# Side-chain replacements in a minibinder against Helicobacter uracil phosphoribosyltransferase

A loop cysteine, flanked by a methionine and an alanine, marked the site studied on uracil phosphoribosyltransferase from Helicobacter. The binder was a helical miniprotein of 64 residues. All structures and binding effects described here were predicted by computation, and none was measured.

Target sequence: MNICELQHKYPLQNLINQTRIKSVVGNDLAYIHYEFGTLLGREILGAQPKVYKEQQLTQGKNENLAYYDDSNFTIVGIMRAGLYVAEGLRVVFPKAAFYLTKEPKELKLESACLNKVIIADSVINTGETMLAFLESMCAKECYIAANVIYEQSTDKILKYYPNVHIFAIRVSKNSYVGQGGSDTGNRLFCTM

Starting binder: NIQEIIETKVKQLSGMPEKDALRVFSRWIKRNVDVTPEELAGAQREFAAEFRRYKAELRRARGQ

In silico complex, binder last:
Amino acid sequence: MNICELQHKYPLQNLINQTRIKSVVGNDLAYIHYEFGTLLGREILGAQPKVYKEQQLTQGKNENLAYYDDSNFTIVGIMRAGLYVAEGLRVVFPKAAFYLTKEPKELKLESACLNKVIIADSVINTGETMLAFLESMCAKECYIAANVIYEQSTDKILKYYPNVHIFAIRVSKNSYVGQGGSDTGNRLFCTM
Amino acid sequence: NIQEIIETKVKQLSGMPEKDALRVFSRWIKRNVDVTPEELAGAQREFAAEFRRYKAELRRARGQ
Repeated sequence: MNICELQHKYPLQNLINQTRIKSVVGNDLAYIHYEFGTLLGREILGAQPKVYKEQQLTQGKNENLAYYDDSNFTIVGIMRAGLYVAEGLRVVFPKAAFYLTKEPKELKLESACLNKVIIADSVINTGETMLAFLESMCAKECYIAANVIYEQSTDKILKYYPNVHIFAIRVSKNSYVGQGGSDTGNRLFCTM
Repeated sequence: NIQEIIETKVKQLSGMPEKDALRVFSRWIKRNVDVTPEELAGAQREFAAEFRRYKAELRRARGQ
């Protein structure tokens, strides 16, 4: 199973509720997106193999320390709503190449085939935008990081891309449509 | 490297019927790799062969 739903692993209900309250907008909402992005990043990192490096510890003793392998990642944030999730991921993967784009055709990558890619969004309702990003990429491992994904969209994505790994704060059984292109984006940036 | 792209895209698109996967692969190559028509046709043939091999491998791994 290629889906990890974080709300069942962590006590996130209070933060999730905040994202659903109409009056939570602007930087207050952005901060919650950022916190979710960091948590999603830690779950993705935790799924990586370990590498060992010898380090000199305090007071001089050398030991082999285990690290989760954070190398060879690229982060792609889907504008506008995915910005703060992508920034949260960047905390966990600070060496990752970092791209922000509204449409897959705007994405210009230096390599034809990437190693590990994380595509970040806030709400994935129909999955059509995400499918377009997945089609536009060649990557050995693909991760989706989202606050909310509609359950039927997880099924649609995994039907065509069975090796994609989906990390979401919550999986919603009910779909909805935002107003004015991106309801979440307008809430985040106070544009109506 | 075309061979690495083919191997990656075969796995990436493995949930699709072969005709659909080949169509998506072809569209991706045309947009992202500078290829002659001859090179494209060769890549398409190689993709189809690798796709069939990979799908057969998946069926064996499922114990069928």

At the outset, the binder's first helix lay along the target loop from Met137 to Lys140 and reached Tyr161, while its second helix met Ala112, Glu135, Ser136 and Cys138. Throughout, residues numbered above 100 belong to the target and the others to the binder. Each candidate was made from, and compared with, the best design so far, called the parent.

## G15W

G15W was predicted to compromise binding severely. Gly15, in the loop after the first helix, had only grazed the target's Lys159, Tyr160 and Pro162, and with tryptophan there the binder could not be placed reliably. The loop may have needed the small size or backbone freedom of glycine. The candidate was discarded.

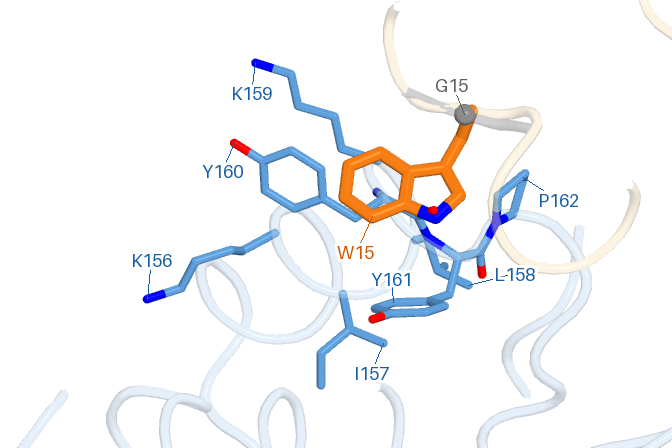
G15W laid onto the parent's pose near Lys159, Tyr160 and Pro162, with the old residue in gray, the new in orange and the target's residues in blue. These views use one predicted model apiece and draw its polar contacts as dashes; the description keeps to bonds found in a majority of the models.

## K11E + Y54F

Adding K11E + Y54F was expected to weaken binding, and neither replacement was kept. Position 11, in the first helix, retained its backbone hydrogen bond to the target's Asn163. Position 54, in the third helix, lost its marginal contact with that residue. Either the charge reversal or the missing hydroxyl could have been responsible, and the contacts did not settle which.

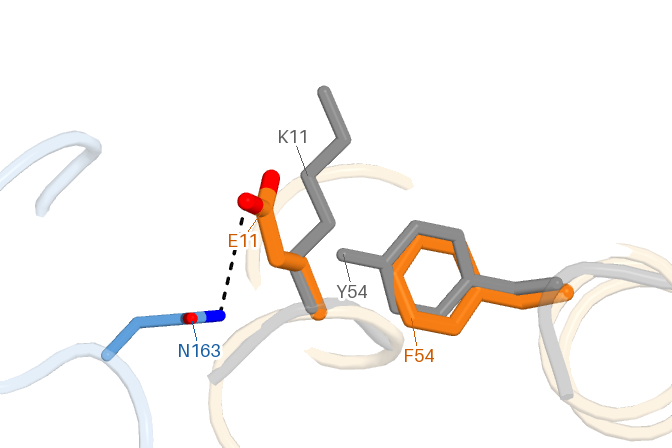
K11E + Y54F with the target's Asn163.

## Q12V

With Q12V in place, the modelled binder engaged the target far less well than the parent, which was retained. Gln12, in the first helix, had hydrogen-bonded to the backbone of Leu134 and Met137 and rested against Tyr161. Valine kept only the tyrosine contact, and this short, branched side chain probably lacked the reach to engage the target loop.

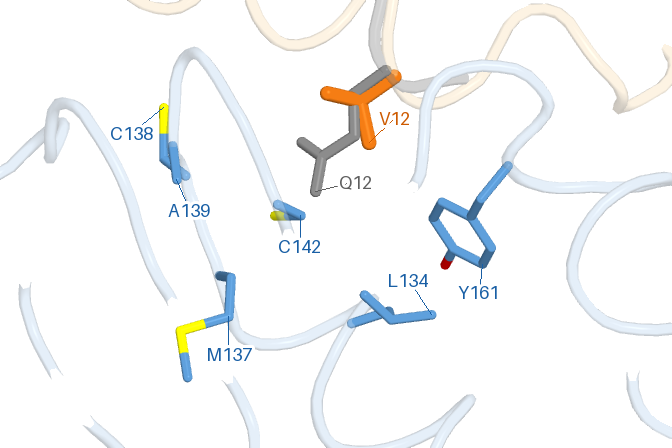
Q12V with the target's Leu134, Met137 and Tyr161.

## K9R

K9R read as a gain in predicted affinity and became the parent. In the first helix, arginine preserved the lysine's contact with Cys138 and its hydrogen bond to the Met137 backbone, and added another to the Glu135 backbone. A guanidinium group can donate to several carbonyls at once, which plausibly suited this stretch of accessible main chain.

The neighbours also shifted. Gln12 exchanged its contacts with Leu134 and Tyr161 for packing against Cys138 and a bond to the Ala139 backbone, while Ile5 lost touch with Cys138.

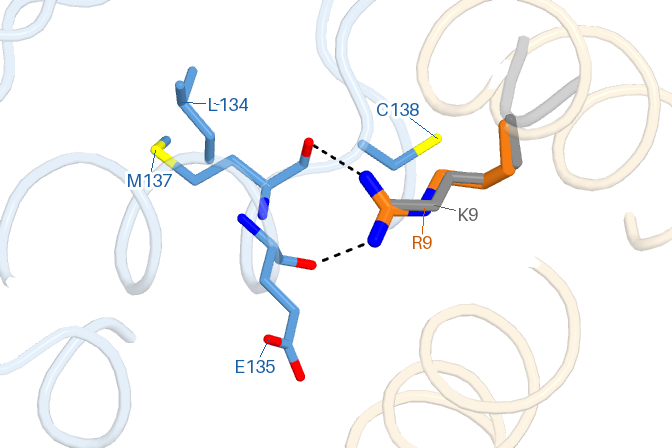
K9R with the target's Leu134, Glu135, Met137 and Cys138.

## Q12F

The predicted affinity of Q12F was classed as strongly compromised, so glutamine stayed. Phenylalanine lay against Leu134, Met137, Cys142, Tyr161 and Val164, but gave up the Cys138 contact and the hydrogen bonds to the backbone of Met137 and Ala139. Broader hydrophobic contact did not compensate, perhaps because the rigid ring sat poorly against the loop.

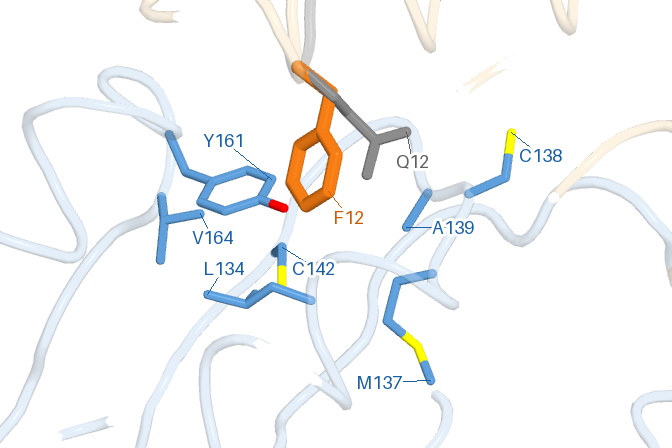
Q12F among the target's Leu134, Met137, Cys142, Tyr161 and Val164.

## G15S

In the calculations, G15S appeared to impair binding, and it was set aside. Serine pressed against Pro162, which glycine had merely brushed, and Ile5 reached Ala112, but the backbone bond from Lys11 to Asn163 disappeared. Together with the tryptophan result, this suggested that even a small side chain disturbed the binder's loop.

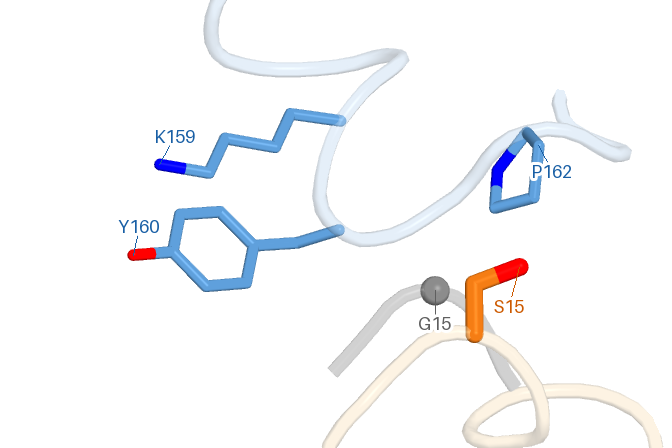
G15S beside the target's Lys159, Tyr160 and Pro162.

## L13S + W28Y

Introducing L13S + W28Y was expected to tighten binding, and both replacements were carried forward. In the first helix, serine gave up the leucine's packing against Tyr161. In the second, Tyr28 hydrogen-bonded to the backbone of Ala112, whereas tryptophan had bonded to that of Ser136, and its ring lay over Ser136, Met137 and Cys138. Glu4 also gained contact with Cys113, and Ile5 with Ala112 and Cys138.

The smaller residues may have let the helices settle more closely on the target, although neither replacement was tested alone.

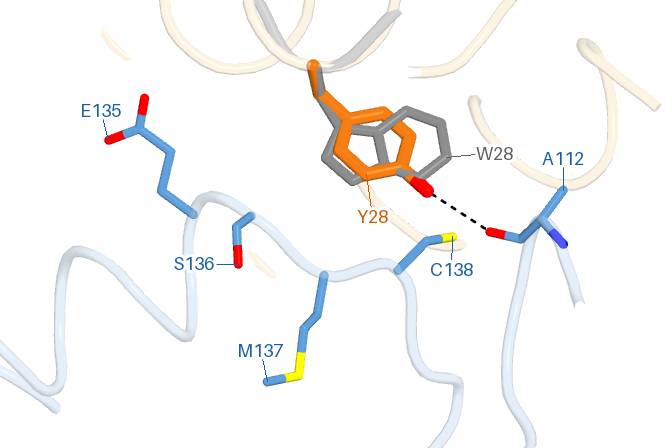
W28Y with the target's Ala112, Ser136, Met137 and Cys138.

## V24R

With V24R, predicted engagement was poorer than the parent's, and valine remained in the second helix. Arginine kept the valine's contact with Glu135 and added a salt bridge to it. Meanwhile Gln12 lost its bond to the Ala139 backbone and returned to Leu134 and Tyr161. Because the binder's Arg27 already paired with Glu135, a second positive charge may have offered too little to offset the rearrangement.

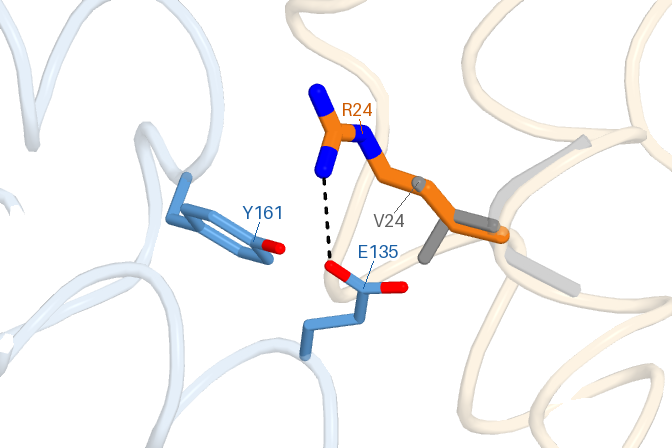
V24R with the target's Glu135 and Tyr161.

## S13I

S13I probably made no real difference to computed affinity, and the parent stood. Isoleucine restored packing against Tyr161, which serine hardly reached. Arg9 gained a bond to the Leu134 backbone, and Gln12 packed against Ala139. These additions brought no evident benefit, suggesting that hydrophobic contact from position 13 was dispensable.

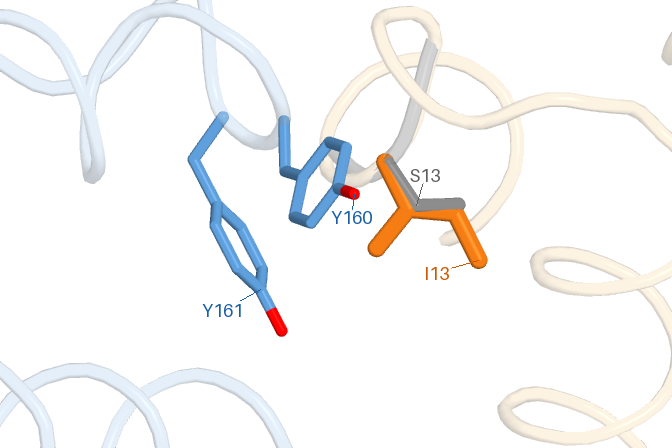
S13I beside the target's Tyr160 and Tyr161.

## Q12M

The modelled affinity of Q12M was classed as improved, making it the new parent. Methionine surrendered the glutamine's hydrogen bonds to the Met137 and Ala139 backbone and packed against Cys138, Ala139 and Tyr161. Arg9 lost its bond to Glu135 but gained bonds to the Leu134 backbone and to Tyr161, while Ile5 left Ala112.

Hydrogen bonding from position 12 was therefore not essential. Glutamine and methionine share a long, flexible chain without branching near the backbone, and that shape may have fitted where valine and phenylalanine did not.

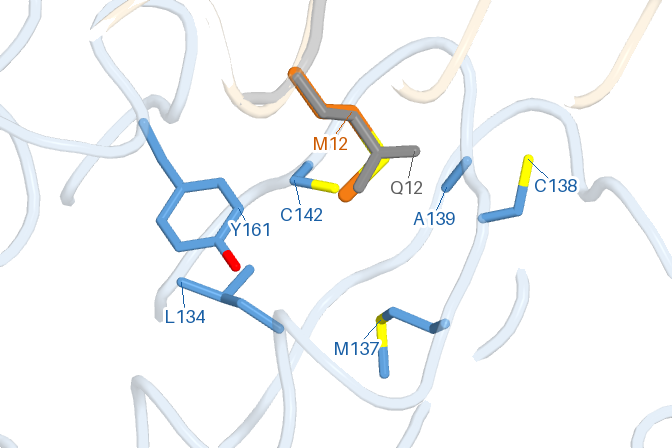
Q12M with the target's Met137, Cys138, Ala139 and Tyr161.

## T8L

T8L appeared neutral in the predictions and was not adopted. From the first helix, leucine touched the same target residues as threonine: Cys113, Cys138, Ala139 and Lys140. Ile5 gained contact with Cys113, while Glu4 lost its salt bridge to Lys140. The position seemed to accommodate a larger, nonpolar side chain without profiting from it.

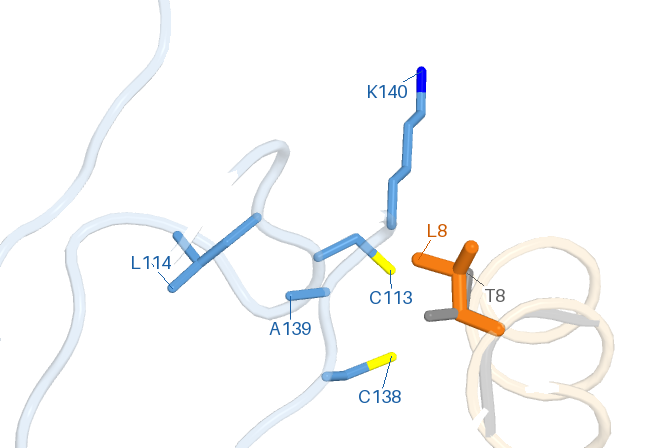
T8L against the target's Cys113, Cys138, Ala139 and Lys140.

## E4V

Adding E4V was expected to leave binding about the same, and the parent kept its glutamate. Near the start of the first helix, valine maintained the contact with Cys113 but could not pair with Lys140. The salt bridge apparently contributed little, as is common when water competes for both charges.

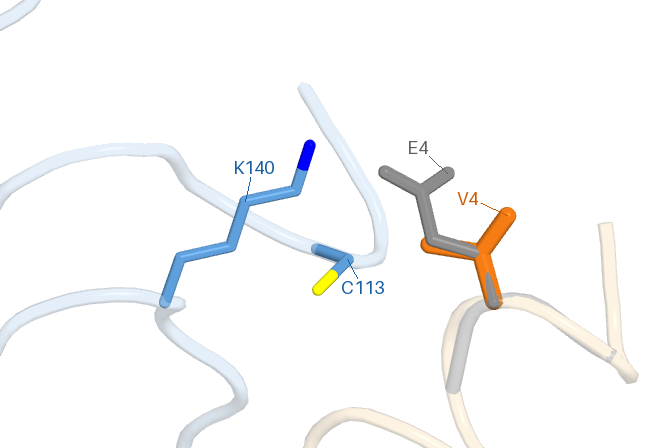
E4V with the target's Cys113 and Lys140.

## S13F

With S13F in place, predicted engagement fell far below the parent's, so serine was retained. Phenylalanine packed against Tyr161, which serine had only skirted, but both Arg9 and Met12 lost their contacts with that tyrosine. Arg9 also switched from the Leu134 backbone to that of Glu135. Since isoleucine had been tolerated in an earlier parent, the likely problem was a bulky ring displacing more useful partners.

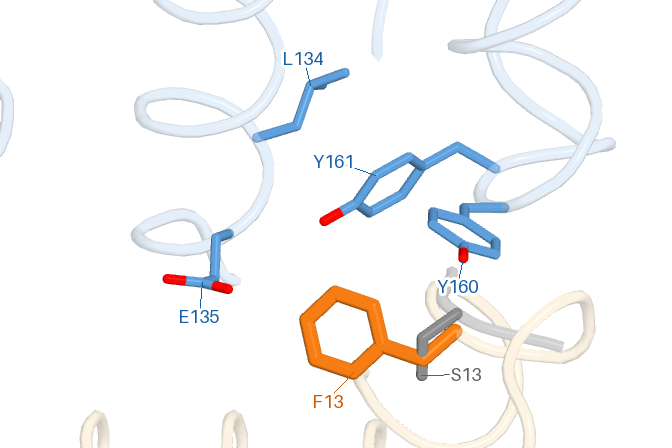
S13F with the target's Leu134, Glu135, Tyr160 and Tyr161.

## K11I + M16Q

K11I + M16Q read as a large loss of predicted affinity and was rejected. In the parent, Lys11 bonded through its backbone to Asn163, and Met16, in the binder's loop, lay against Tyr160 and Tyr161. The candidate yielded no dependable bound arrangement. Polar glutamine may have suited the tyrosines poorly, or branched isoleucine may have strained the helix, but the two effects could not be separated.

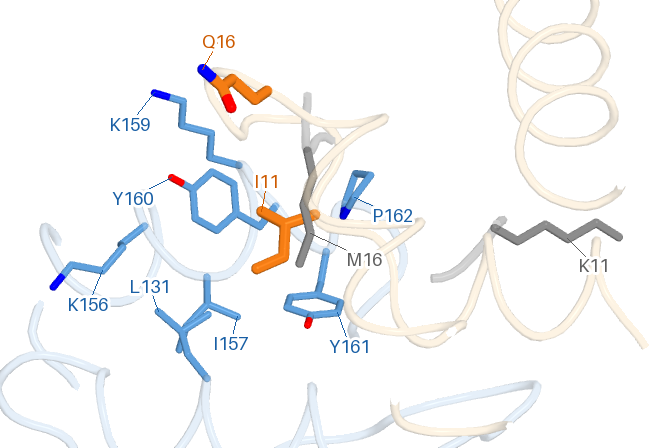
K11I + M16Q laid onto the parent's pose near the target's Tyr160, Tyr161 and Pro162.

## S14L

The computed affinity of S14L was classed as reduced, and the parent was unchanged. Ser14, in the binder's loop, had made glancing contact with Tyr160, Pro162 and Asn163, whereas leucine brushed only Tyr160. Such faint contacts did not explain the result.

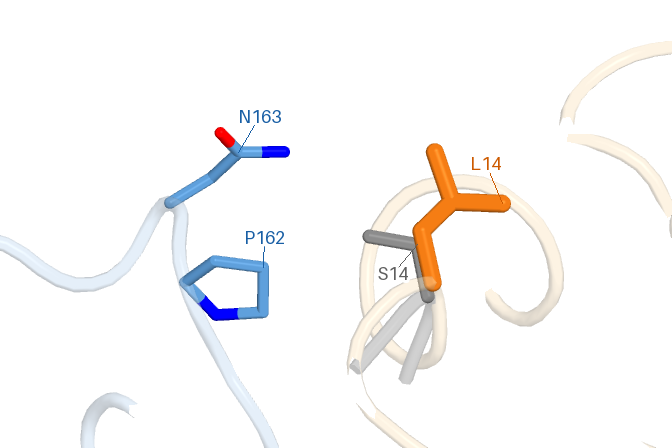
S14L near the target's Pro162 and Asn163.

## R9G + M12R

R9G + M12R was predicted to damage binding heavily and was not carried forward. Glycine made no lasting contact, forfeiting the bonds from Arg9 to Leu134, Met137 and Tyr161 and its packing against Cys138. Arg12 took over the bonds to the Leu134 and Met137 backbone but lacked the methionine's packing, and Gly15 lost a main-chain hydrogen bond with Tyr160. Relocating the arginine thus did not reproduce the original pair, and glycine may also have destabilised the helix.

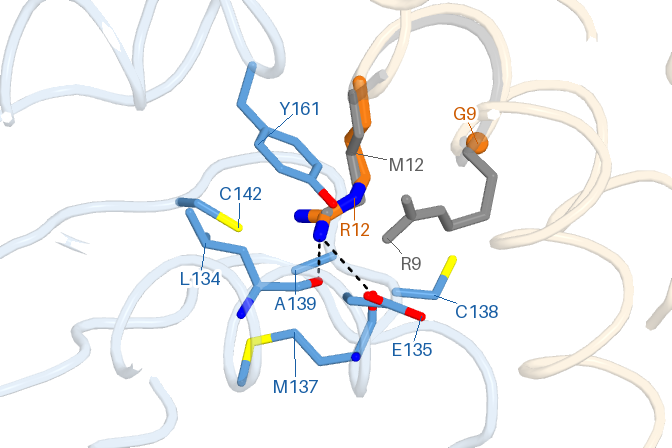
R9G + M12R with the target's Leu134, Met137, Cys138, Ala139 and Tyr161.

## K9R + Q12M + L13S + W28Y

The best design combined K9R + Q12M + L13S + W28Y. It was predicted to bind far better than the starting binder, and its interface was modelled with confidence.

Final binder: NIQEIIETRVKMSSGMPEKDALRVFSRYIKRNVDVTPEELAGAQREFAAEFRRYKAELRRARGQ

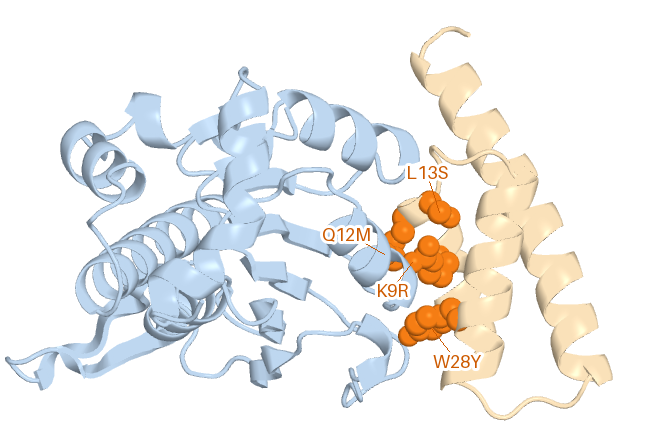
The final complex, with the target in pale blue, the binder in pale orange and the side chains of K9R + Q12M + L13S + W28Y as orange spheres.

## What the predictions favored

The predictions favored a binder that surrounded the target's Cys138 and hydrogen-bonded to the nearby backbone. Position 9 was best served by arginine, with its several donors, and position 12 by flexible, hydrophobic methionine spanning Cys138, Ala139 and Tyr161. Tyrosine at 28, favored jointly with serine at 13, supplied both a ring and a bond to the Ala112 backbone. Glycine was preferred at 15, where its main chain bonded to Tyr160. Met16 covered the two target tyrosines, and Val24 and Arg27 met Glu135, although the separate contributions of Met16 and Arg27 were not established.

Valine at 4, leucine at 8 and isoleucine at 13 were tolerated without predicted gain. The predictions argued against aromatic rings at 12, 13 or 15, a short branched residue at 12, even serine at 15, leucine at 14 and a second arginine beside Glu135. Added contacts were a poor guide in themselves, and the safer replacements appeared to be those that left positions 9 and 12 seated against the target loop.